User: My target is a bacterial cyclophilin-like domain-containing protein, possibly just one domain of it: MNEYIQIKNQDKIVIYKLNHSQAARDLIALLPLNQEVENYAHNEKITYLPKKIKTQKTPLASGGITTLAYFEPWHNLVFYYDDFGPYPGLYELGQLVKGQENIKKLSGMIEISEYHEETSIEI

My starting binder is this nanobody: QVQLQESGGGLVQAGGSLRLSCAVSGSISSLKAVGWYRQAPGKQREFVASIFSNGYILYRDSVKGRFTISRDNAKNTVYLQMNSLKPEDTAVYYCNAPYPGGSIFNEKDYYWGQGTQVTVSS

Structure prediction before any mutation:
């Protein structure tokens, strides 16, 4: 199973490595998605999924400044770009690999897709 | 602008039951969620239960199956039915709700009640 997803917004790229949770597997099964991203508070970007995903055996999000999370009550993904505290129903799906500077700049329509890691060759 | 008033606390023996009420001044339907936190002496405030405007309900794991949160929009009231109480449930229970424009994940963005004491004797 591929463990990486890409968020693309115009020329901005964000890549997350997903954990091995049920919610992460369910998210991959919904991809690709083209969704509107919204601001929420001053530390996150969110996008609503077209249907809920299963959260059994999925760890609760515990903080950090670049977590990918899922909030079960509203069926949305959360792209954190600043610190947060734990809250029941807030599940961790993965952690940032690339594009930290782009997260808070995401706006409008984003494309969420599977990312197949390419071998980097130093030039 | 919104005020929250808890009631129903008291002293009860282990295994007993209490029902807490949270009266909301203003329209409860304008709040994204209303919930309960608790704080025991010398401990940090902790989440207990929350009911969302879309009907979704969350519980702290240690209270699942013993506590039931419910909402009566006509009475602008949220209830916490607490059954099978344990001494570990002893705390001041606070009703809270996030501001309409605030973050549910930031306790600083919440209206808080004054709290009601629940004491469970062994």
């Amino acid at each position: 199973m591929n463990e990486y997803i890409q968020i693309k917004n115009q020329d901005k790229i964000v890549i997350y490595k997903l954990n091995h949770s049920q919610a992460a597997r369910d998210l991959i099964a919904l991809l690709p998605l083209n969704q509107e991203v919204e601001n929420y508070a001053h530390n996150e970007k969110i996008t609503y999924l077209p249907k809920k995903i299963k959260t059994q055996k999925t760890p609760l999000a515990s903080g950090g400044i670049t977590t990918l999370a899922y909030f079960e009550p509203w069926h949305n993904l959360v792209f954190y770009y600043d610190d947060f505290g734990p809250y029941p129903g807030l599940y961790e799906l993965g952690q940032l690999v690339k594009g930290q500077e782009n997260i808070k700049k995401l706006s409008g329509m984003i494309e969420i897709s599977e990312y197949h890691e390419e071998t980097s060759i130093e030039i | 602008q919104v005020q929250l008033q808890e009631s129903g606390g008291g002293l009860v023996q282990a295994g007993g039951s209490l029902r807490l009420s949270c009266a909301v001044s203003g329209s409860i339907s304008s709040l994204k969620a209303v919930g309960w936190y608790r704080q025991a002496p010398g401990k940090q405030r902790e989440f207990v239960a929350s009911i969302f405007s879309n009907g979704y309900i969350l519980y702290r794991d240690s209270v699942k199956g013993r506590f039931t949160i419910s909402r009566d929009n006509a009475k602008n009231t949220v209830y916490l039915q607490m059954n099978s109480l344990k001494p570990e449930d002893t705390a001041v229970y606070y009703c809270n709700a996030p501001y309409p424009g605030g973050s549910i994940f930031n306790e600083k963005d919440y209206y808080w009640g004054q709290g009601t004491q629940v004491t469970v004797s062994s």

Where does it sit?

Model: It covers an aromatic patch formed by target Tyr40, Phe71, Trp74 and Tyr87, along with Pro73 and Pro88. The binder's CDR2 loop lies around target Pro73, CDR3 reaches Tyr40 and Tyr87, and CDR1 meets Trp74. Numbering is sequential along each chain, with no antibody scheme. All structures and binding outcomes here are computed estimates, and none has been measured.

User: Binder Lys32, in CDR1, rests against target Trp74. Can the Lys32Tyr variant out-bind the starting design?

Model: No, the prediction is a tie, so the start remains the current lead. The tyrosine touches target Tyr40 and Trp74, and binder Ser50 gains a hydrogen bond to target Tyr87. Binder Phe105 loses target Tyr40, however, so gains and losses may cancel.

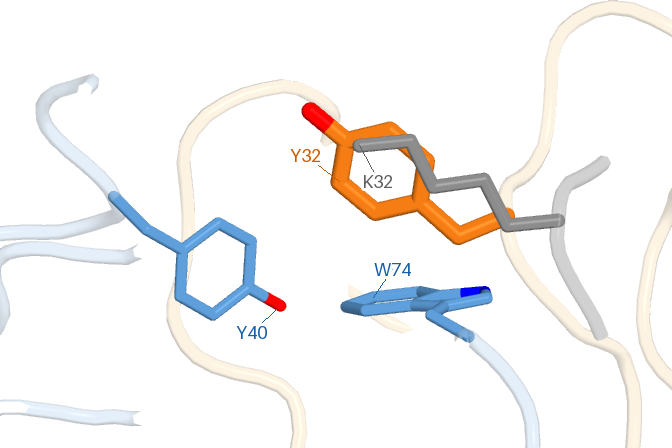
Lys32Tyr beside target Tyr40 and Trp74, with the old side chain gray, the new one orange and target residues blue. Each close-up shows one of several predicted models, with close polar atoms joined by dashes; the discussion ignores those that don't recur across predictions.

User: Binder Ser103, in CDR3, contacts target Tyr40. I need something at least as good as the current lead. Does Ser103Phe clear that bar?

Model: No, it is predicted to fall short. The ring touches target Tyr40 and Ala41, but its bulk may sit awkwardly in this stretch of the loop.

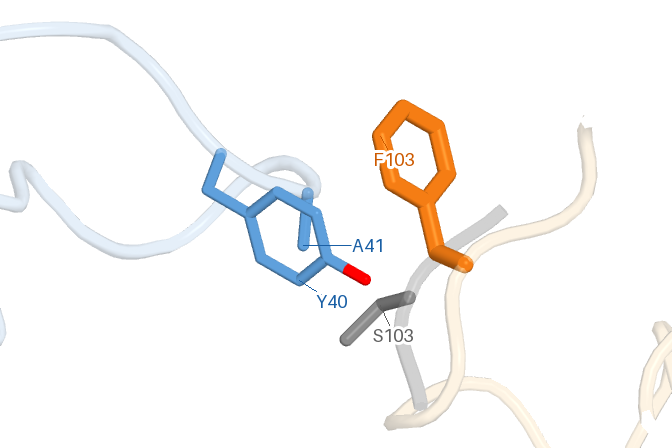
Ser103Phe beside target Tyr40 and Ala41.

User: Binder Tyr56, in CDR2, lies against target Glu72 and Pro73 and hydrogen-bonds to the glutamate. Does the nanobody attach better after Tyr56Phe?

Model: Yes, it is predicted to attach better, and this becomes the current lead. Phenylalanine keeps both packing contacts without the hydrogen bond. Perhaps that bond does not repay the cost of stripping water from the hydroxyl and carboxylate.

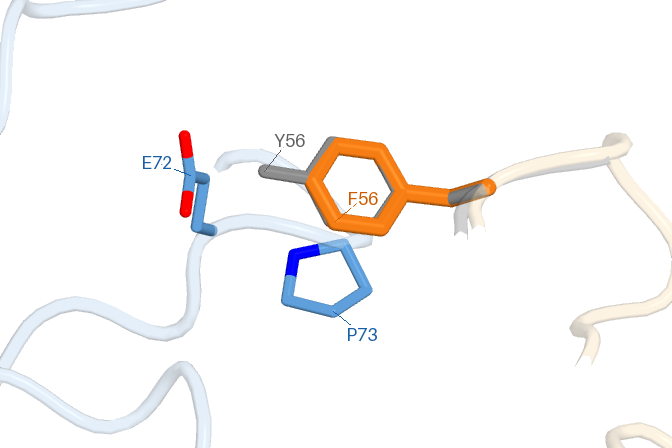
Tyr56Phe with target Glu72 and Pro73.

User: In CDR3, binder Ile104 contacts target Phe71, Trp74 and Tyr87, and its backbone hydrogen-bonds to Tyr40. Binder Asn106 has no stable partner, and Tyr110 grazes target Tyr87. Should I expect Ile104Ser/Asn106Ser/Tyr110Trp to leave binding intact, or change it?

Model: Expect a large change for the worse. Ser104 touches and hydrogen-bonds to target Tyr40 but loses the other three rings. Binder Trp110 and Phe52 settle against target Tyr87, and binder Leu58 against target Gly89. Losing isoleucine's hydrophobic bulk is a plausible cause, though the three swaps are not separated here.

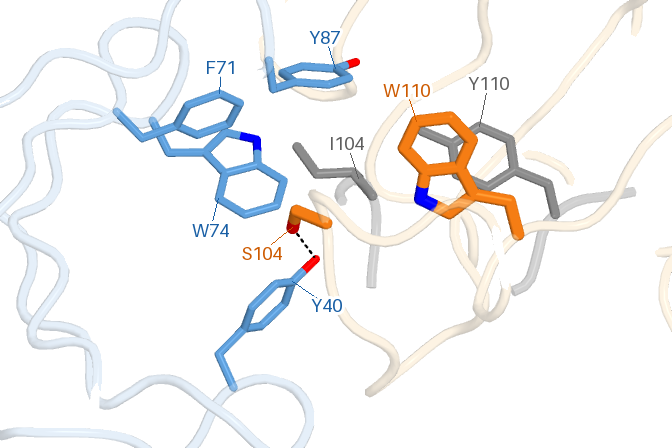
Ile104Ser/Tyr110Trp among target Tyr40, Phe71, Trp74 and Tyr87.

User: Binder Leu58, in CDR2, leans on target Pro73 and Pro88. Can Leu58Lys out-bind the current lead?

Model: No, its predicted binding falls far short. The variant cannot be placed reliably, so its contacts are unknown. A charged side chain probably suits those nonpolar proline rings poorly.

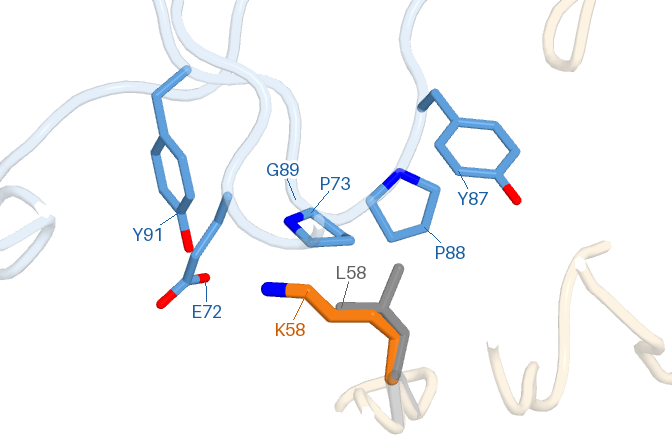
Leu58Lys laid onto the earlier design's pose, with target Glu72, Pro73, Tyr87, Pro88, Gly89 and Tyr91.

User: Binder Ser50, in CDR2, only brushes target Tyr87. Does Ser50Gly at least match the current lead?

Model: No, it is modelled as far worse. Glycine makes no lasting contact, while binder Leu58 picks up target Gly89. These small shifts do not explain the drop; glycine may loosen the backbone supporting CDR2.

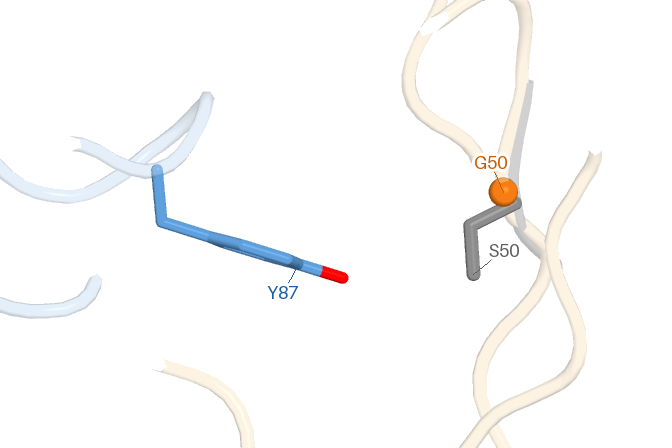
Ser50Gly near target Tyr87.

User: Binder Asn54, also in CDR2, hydrogen-bonds to the backbone of target Pro73. Is attachment better after Asn54Arg?

Model: No, predicted attachment is much weaker, and no dependable arrangement emerges. Arginine is probably too long to reproduce asparagine's close backbone bond.

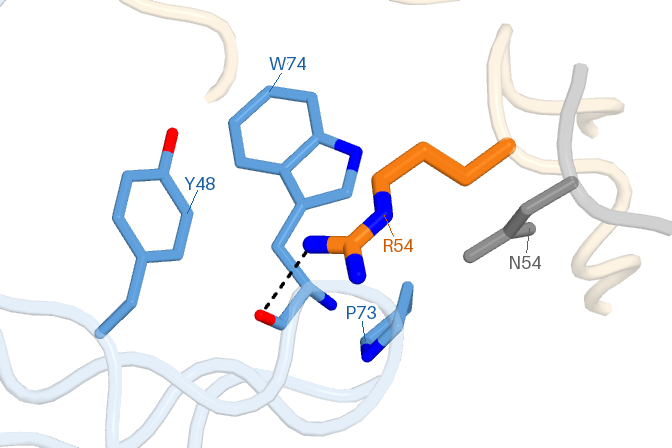
Asn54Arg with target Tyr48, Pro73 and Trp74.

User: In the current lead, Ser103 just skims target Tyr40 and Ala41. Would Ser103Gln preserve binding or change it?

Model: It changes predicted binding greatly, for the worse. Glutamine contacts target Ala41 and hydrogen-bonds to Asn43. Binder Leu58 gains target Gly89, but binder Phe105 loses target Tyr40. As with phenylalanine, a longer side chain here may disturb CDR3 more than its new contacts help.

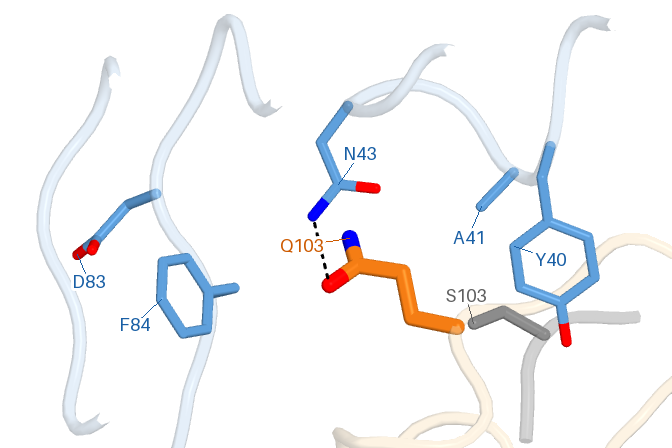
Ser103Gln with target Tyr40, Ala41, Asn43, Asp83 and Phe84.

User: Binder Phe56 touches target Glu72 and Pro73, binder Ile104 sits in the aromatic patch, and its neighbour Phe105 meets target Tyr40, Phe71, Tyr87 and Leu90. Can Phe56Tyr/Ile104Leu/Phe105Tyr out-bind the current lead?

Model: No, it ties in the predictions and is not carried forward. Tyr56 regains its bond to target Glu72. Leu104 keeps isoleucine's packing but loses the backbone bond to target Tyr40. Tyr105 shifts to target Phe84 and Gly85, hydrogen-bonding to the backbone of Asp83. Since tyrosine at 56 is less favorable alone, the CDR3 pair may compensate.

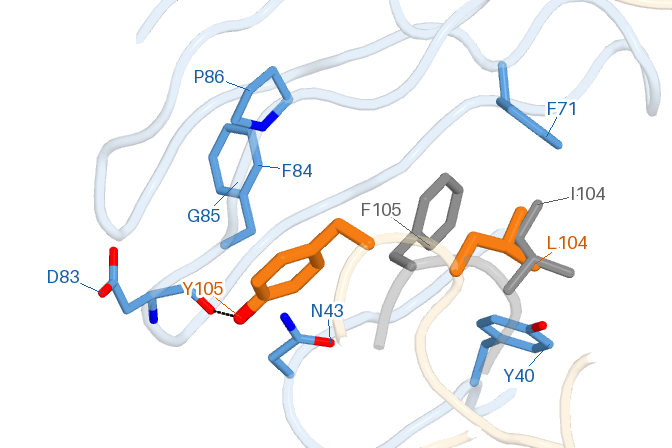
Ile104Leu/Phe105Tyr with target Tyr40, Asn43, Phe71, Asp83, Phe84, Gly85 and Pro86.

User: Binder Phe56 therefore still rests on target Glu72 and Pro73. If the current lead is my bar, does Phe56His clear it?

Model: No, its computed binding falls short. Histidine retains only target Pro73, suggesting that a smaller, more polar ring covers this surface less well.

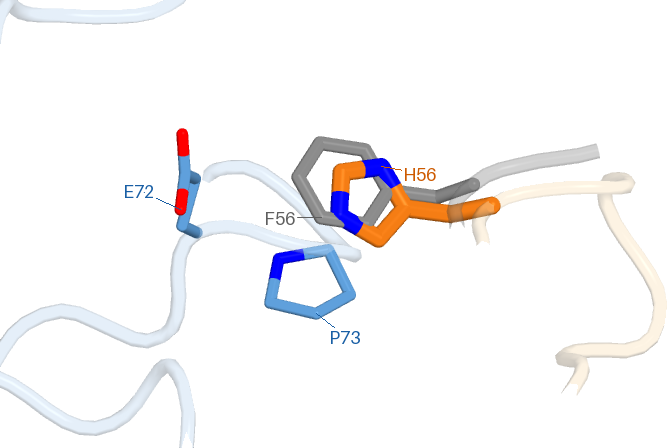
Phe56His beside target Glu72 and Pro73.

User: At that same contact with target Glu72 and Pro73, does Phe56Ser make the binder attach better?

Model: No, it is expected to attach less well. Serine touches target Pro73 and hydrogen-bonds to its backbone, and binder Leu58 gains target Gly89, but the contact with target Glu72 goes. Again, a hydrogen bond seems worth less here than a broad nonpolar ring.

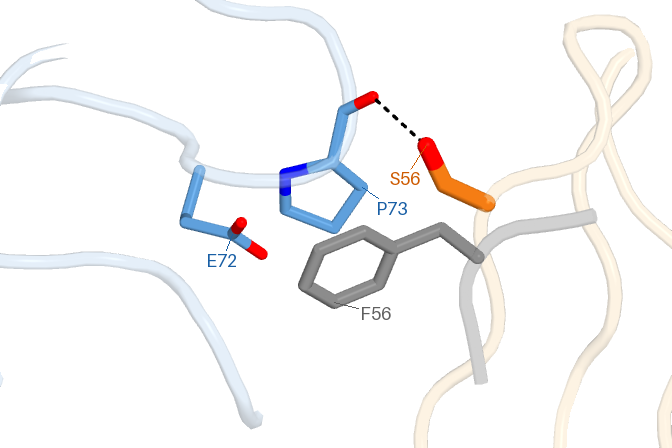
Phe56Ser beside target Glu72 and Pro73.

User: Binder Ile104 nestles against target Phe71, Trp74 and Tyr87, with its backbone bonded to Tyr40. Should I expect Ile104Trp to leave binding intact, or change it?

Model: Expect a large change for the better. The current lead now carries Tyr56Phe/Ile104Trp. Tryptophan lies against target Tyr40, Phe71 and Tyr87, giving up Trp74 and the backbone bond. Binder Phe52, Asn54 and Leu58 gain target Tyr87, Trp74 and Gly89 respectively, while binder Phe105 leaves target Tyr40, Phe71 and Tyr87. The broad indole probably fills the aromatic patch better, taking over from its neighbour.

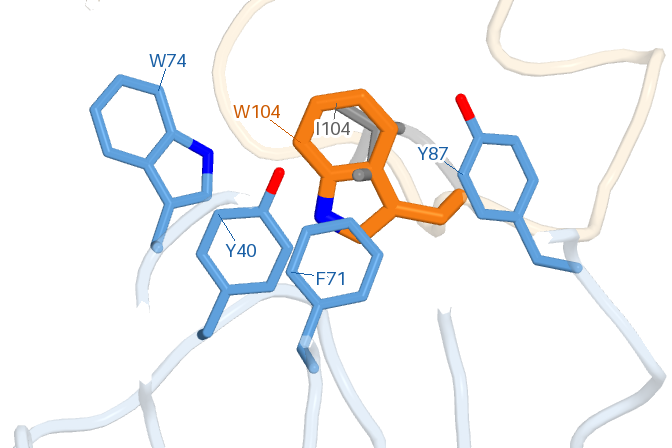
Ile104Trp among target Tyr40, Phe71, Trp74 and Tyr87.

User: With binder Trp104 now against target Tyr40, Phe71 and Tyr87, can Trp104Ser out-bind the current lead?

Model: No, it is predicted to fall far short, with no trustworthy placement. This single swap supports the idea that the patch needs hydrophobic bulk, which serine cannot supply.

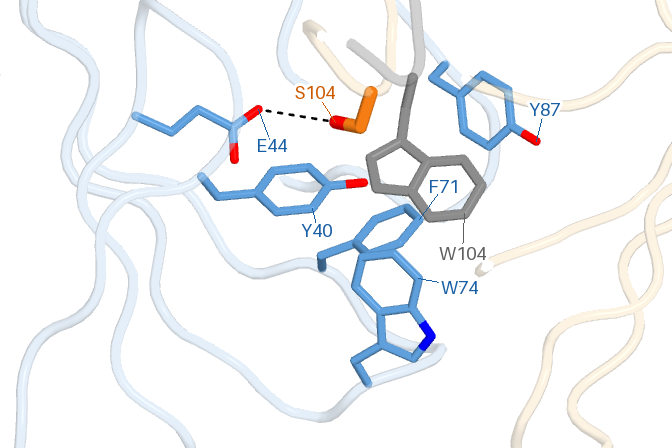
Trp104Ser with target Tyr40, Glu44, Phe71, Trp74 and Tyr87.

User: Binder Phe52, in CDR2, contacts target Phe71, Pro73, Trp74 and Tyr87. Is Phe52Leu at least as good as the current lead?

Model: No, modelled binding is far poorer, and the geometry is uncertain. Leucine is also hydrophobic, so the flat shape and reach of the ring probably matter.

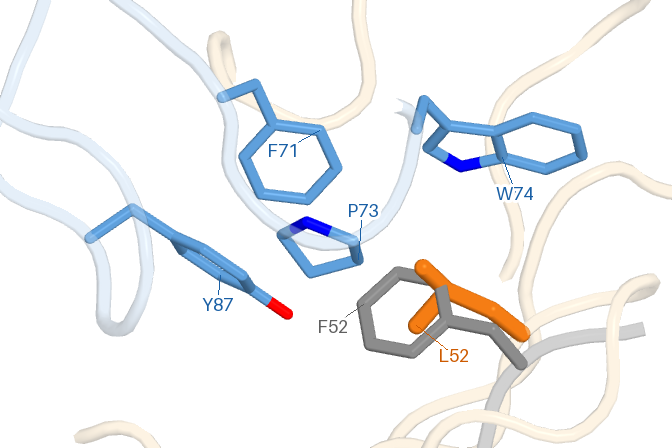
Phe52Leu among target Phe71, Pro73, Trp74 and Tyr87.

User: Binder Phe56 covers target Glu72 and Pro73, while binder Ser103 and Tyr110 graze target Ala41 and Tyr87 respectively. Does the nanobody attach better after Phe56Leu/Ser103Arg/Tyr110Lys?

Model: No, it is predicted to attach far less well, and its contacts cannot be assigned with confidence. Removing two rings, adding two positive charges or lengthening residue 103 could each contribute.

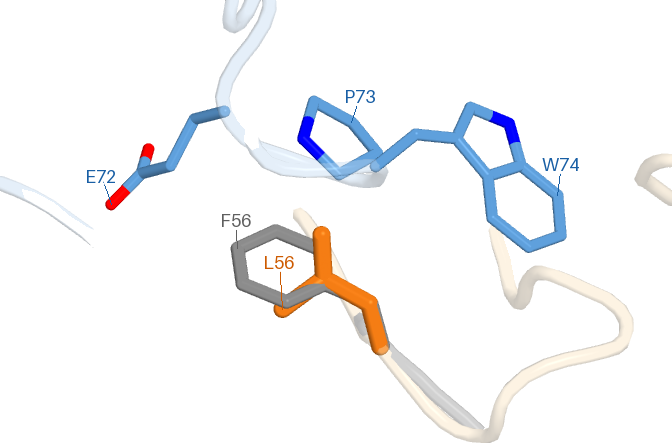
Phe56Leu, with the variant laid onto the earlier design's pose beside target Glu72, Pro73 and Trp74.

User: Binder Ser50 and Ser103 lightly touch target Tyr87 and Ala41 respectively, and the backbone of binder Gly102, in CDR3, hydrogen-bonds to target Tyr40. Would Ser50Leu/Gly102Ala/Ser103Pro leave binding intact, or change it?

Model: It changes predicted binding for the better, and all three swaps join the current lead. Leu50 contacts target Tyr87 and Pro88, Ala102 keeps the backbone bond, and Pro103 meets target Ala41 and His42. Binder Lys32 now touches and hydrogen-bonds to target Tyr40, binder Trp104 gains target Trp74, and binder Leu58 loses target Gly89. Leucine may fill a gap while alanine and proline stiffen CDR3, but no swap can be credited alone.

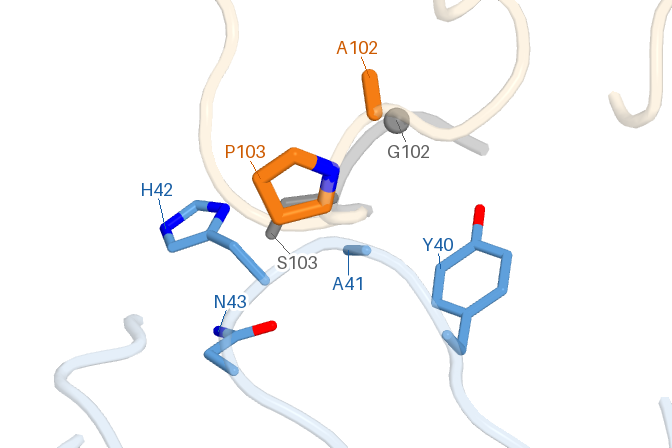
Gly102Ala/Ser103Pro with target Tyr40, Ala41, His42 and Asn43.

User: Binder Tyr110 still only brushes target Tyr87. Can Tyr110Arg out-bind the current lead?

Model: No, it falls short in the predictions. Arginine makes fuller contact with target Tyr87, so contacts do not explain the loss. The tyrosine may help support CDR3, or the charge may be unwelcome.

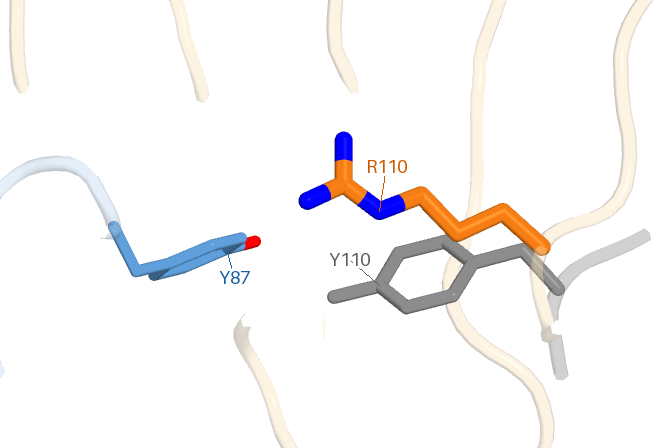
Tyr110Arg near target Tyr87.

User: Binder Phe105 now lies against target Phe84 and Gly85. I need to at least match the current lead. Does Phe105Gly manage that?

Model: No, predicted binding is weaker. Glycine merely skims target Gly85, Pro86 and Tyr87, although binder Tyr110 settles onto target Tyr87. Lost ring packing and a floppier loop are both plausible causes.

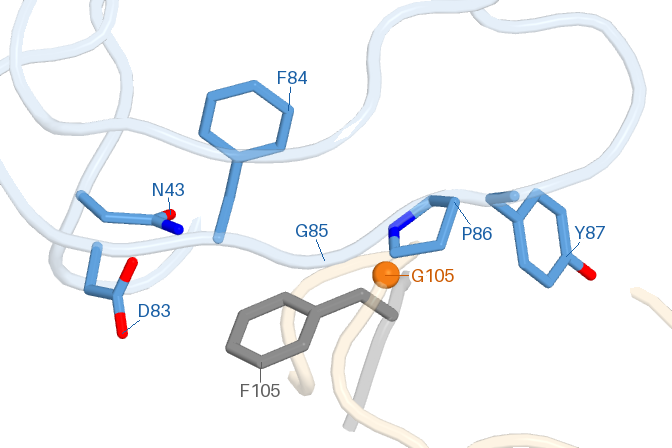
Phe105Gly with target Asn43, Asp83, Phe84, Gly85, Pro86 and Tyr87.

User: Which design comes out best overall?

Model: The one carrying Ser50Leu/Tyr56Phe/Gly102Ala/Ser103Pro/Ile104Trp. It is predicted to bind far better than the start, with a confidently modelled interface.

Its sequence is: QVQLQESGGGLVQAGGSLRLSCAVSGSISSLKAVGWYRQAPGKQREFVALIFSNGFILYRDSVKGRFTISRDNAKNTVYLQMNSLKPEDTAVYYCNAPYPGAPWFNEKDYYWGQGTQVTVSS

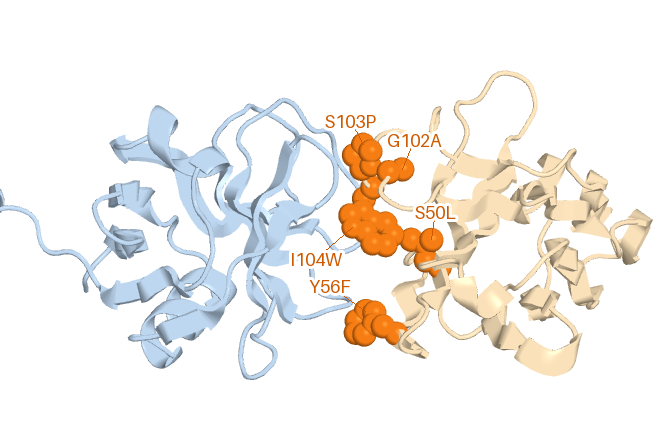
The whole final complex, with the target pale blue, the binder pale orange and side chains that differ from the start as orange spheres.

User: What does this target want from a binder?

Model: The predictions favor aromatic side chains against the patch of target Tyr40, Phe71, Trp74 and Tyr87. Binder Trp104 and Phe52 appear to carry this core, and serine at 104 or leucine at 52 is very costly.

Around the core, they favor binder Phe56 over target Glu72 and Pro73, nonpolar Leu58 against target Pro88, and short, polar Asn54 bonded to the backbone of target Pro73. Binder Phe105, on target Phe84 and Gly85, and Tyr110 are worth keeping. Binder Leu50, Ala102 and Pro103 are favored as a set, preserving the backbone bond to target Tyr40.

They argue against lysine at binder position 58, arginine at 54 or 110, glycine at 50 or 105, polar replacements at 56, and long or bulky side chains at 103. Extra hydrogen bonds do not reliably improve predicted binding, so look first for nonpolar shapes that fit the target's rings.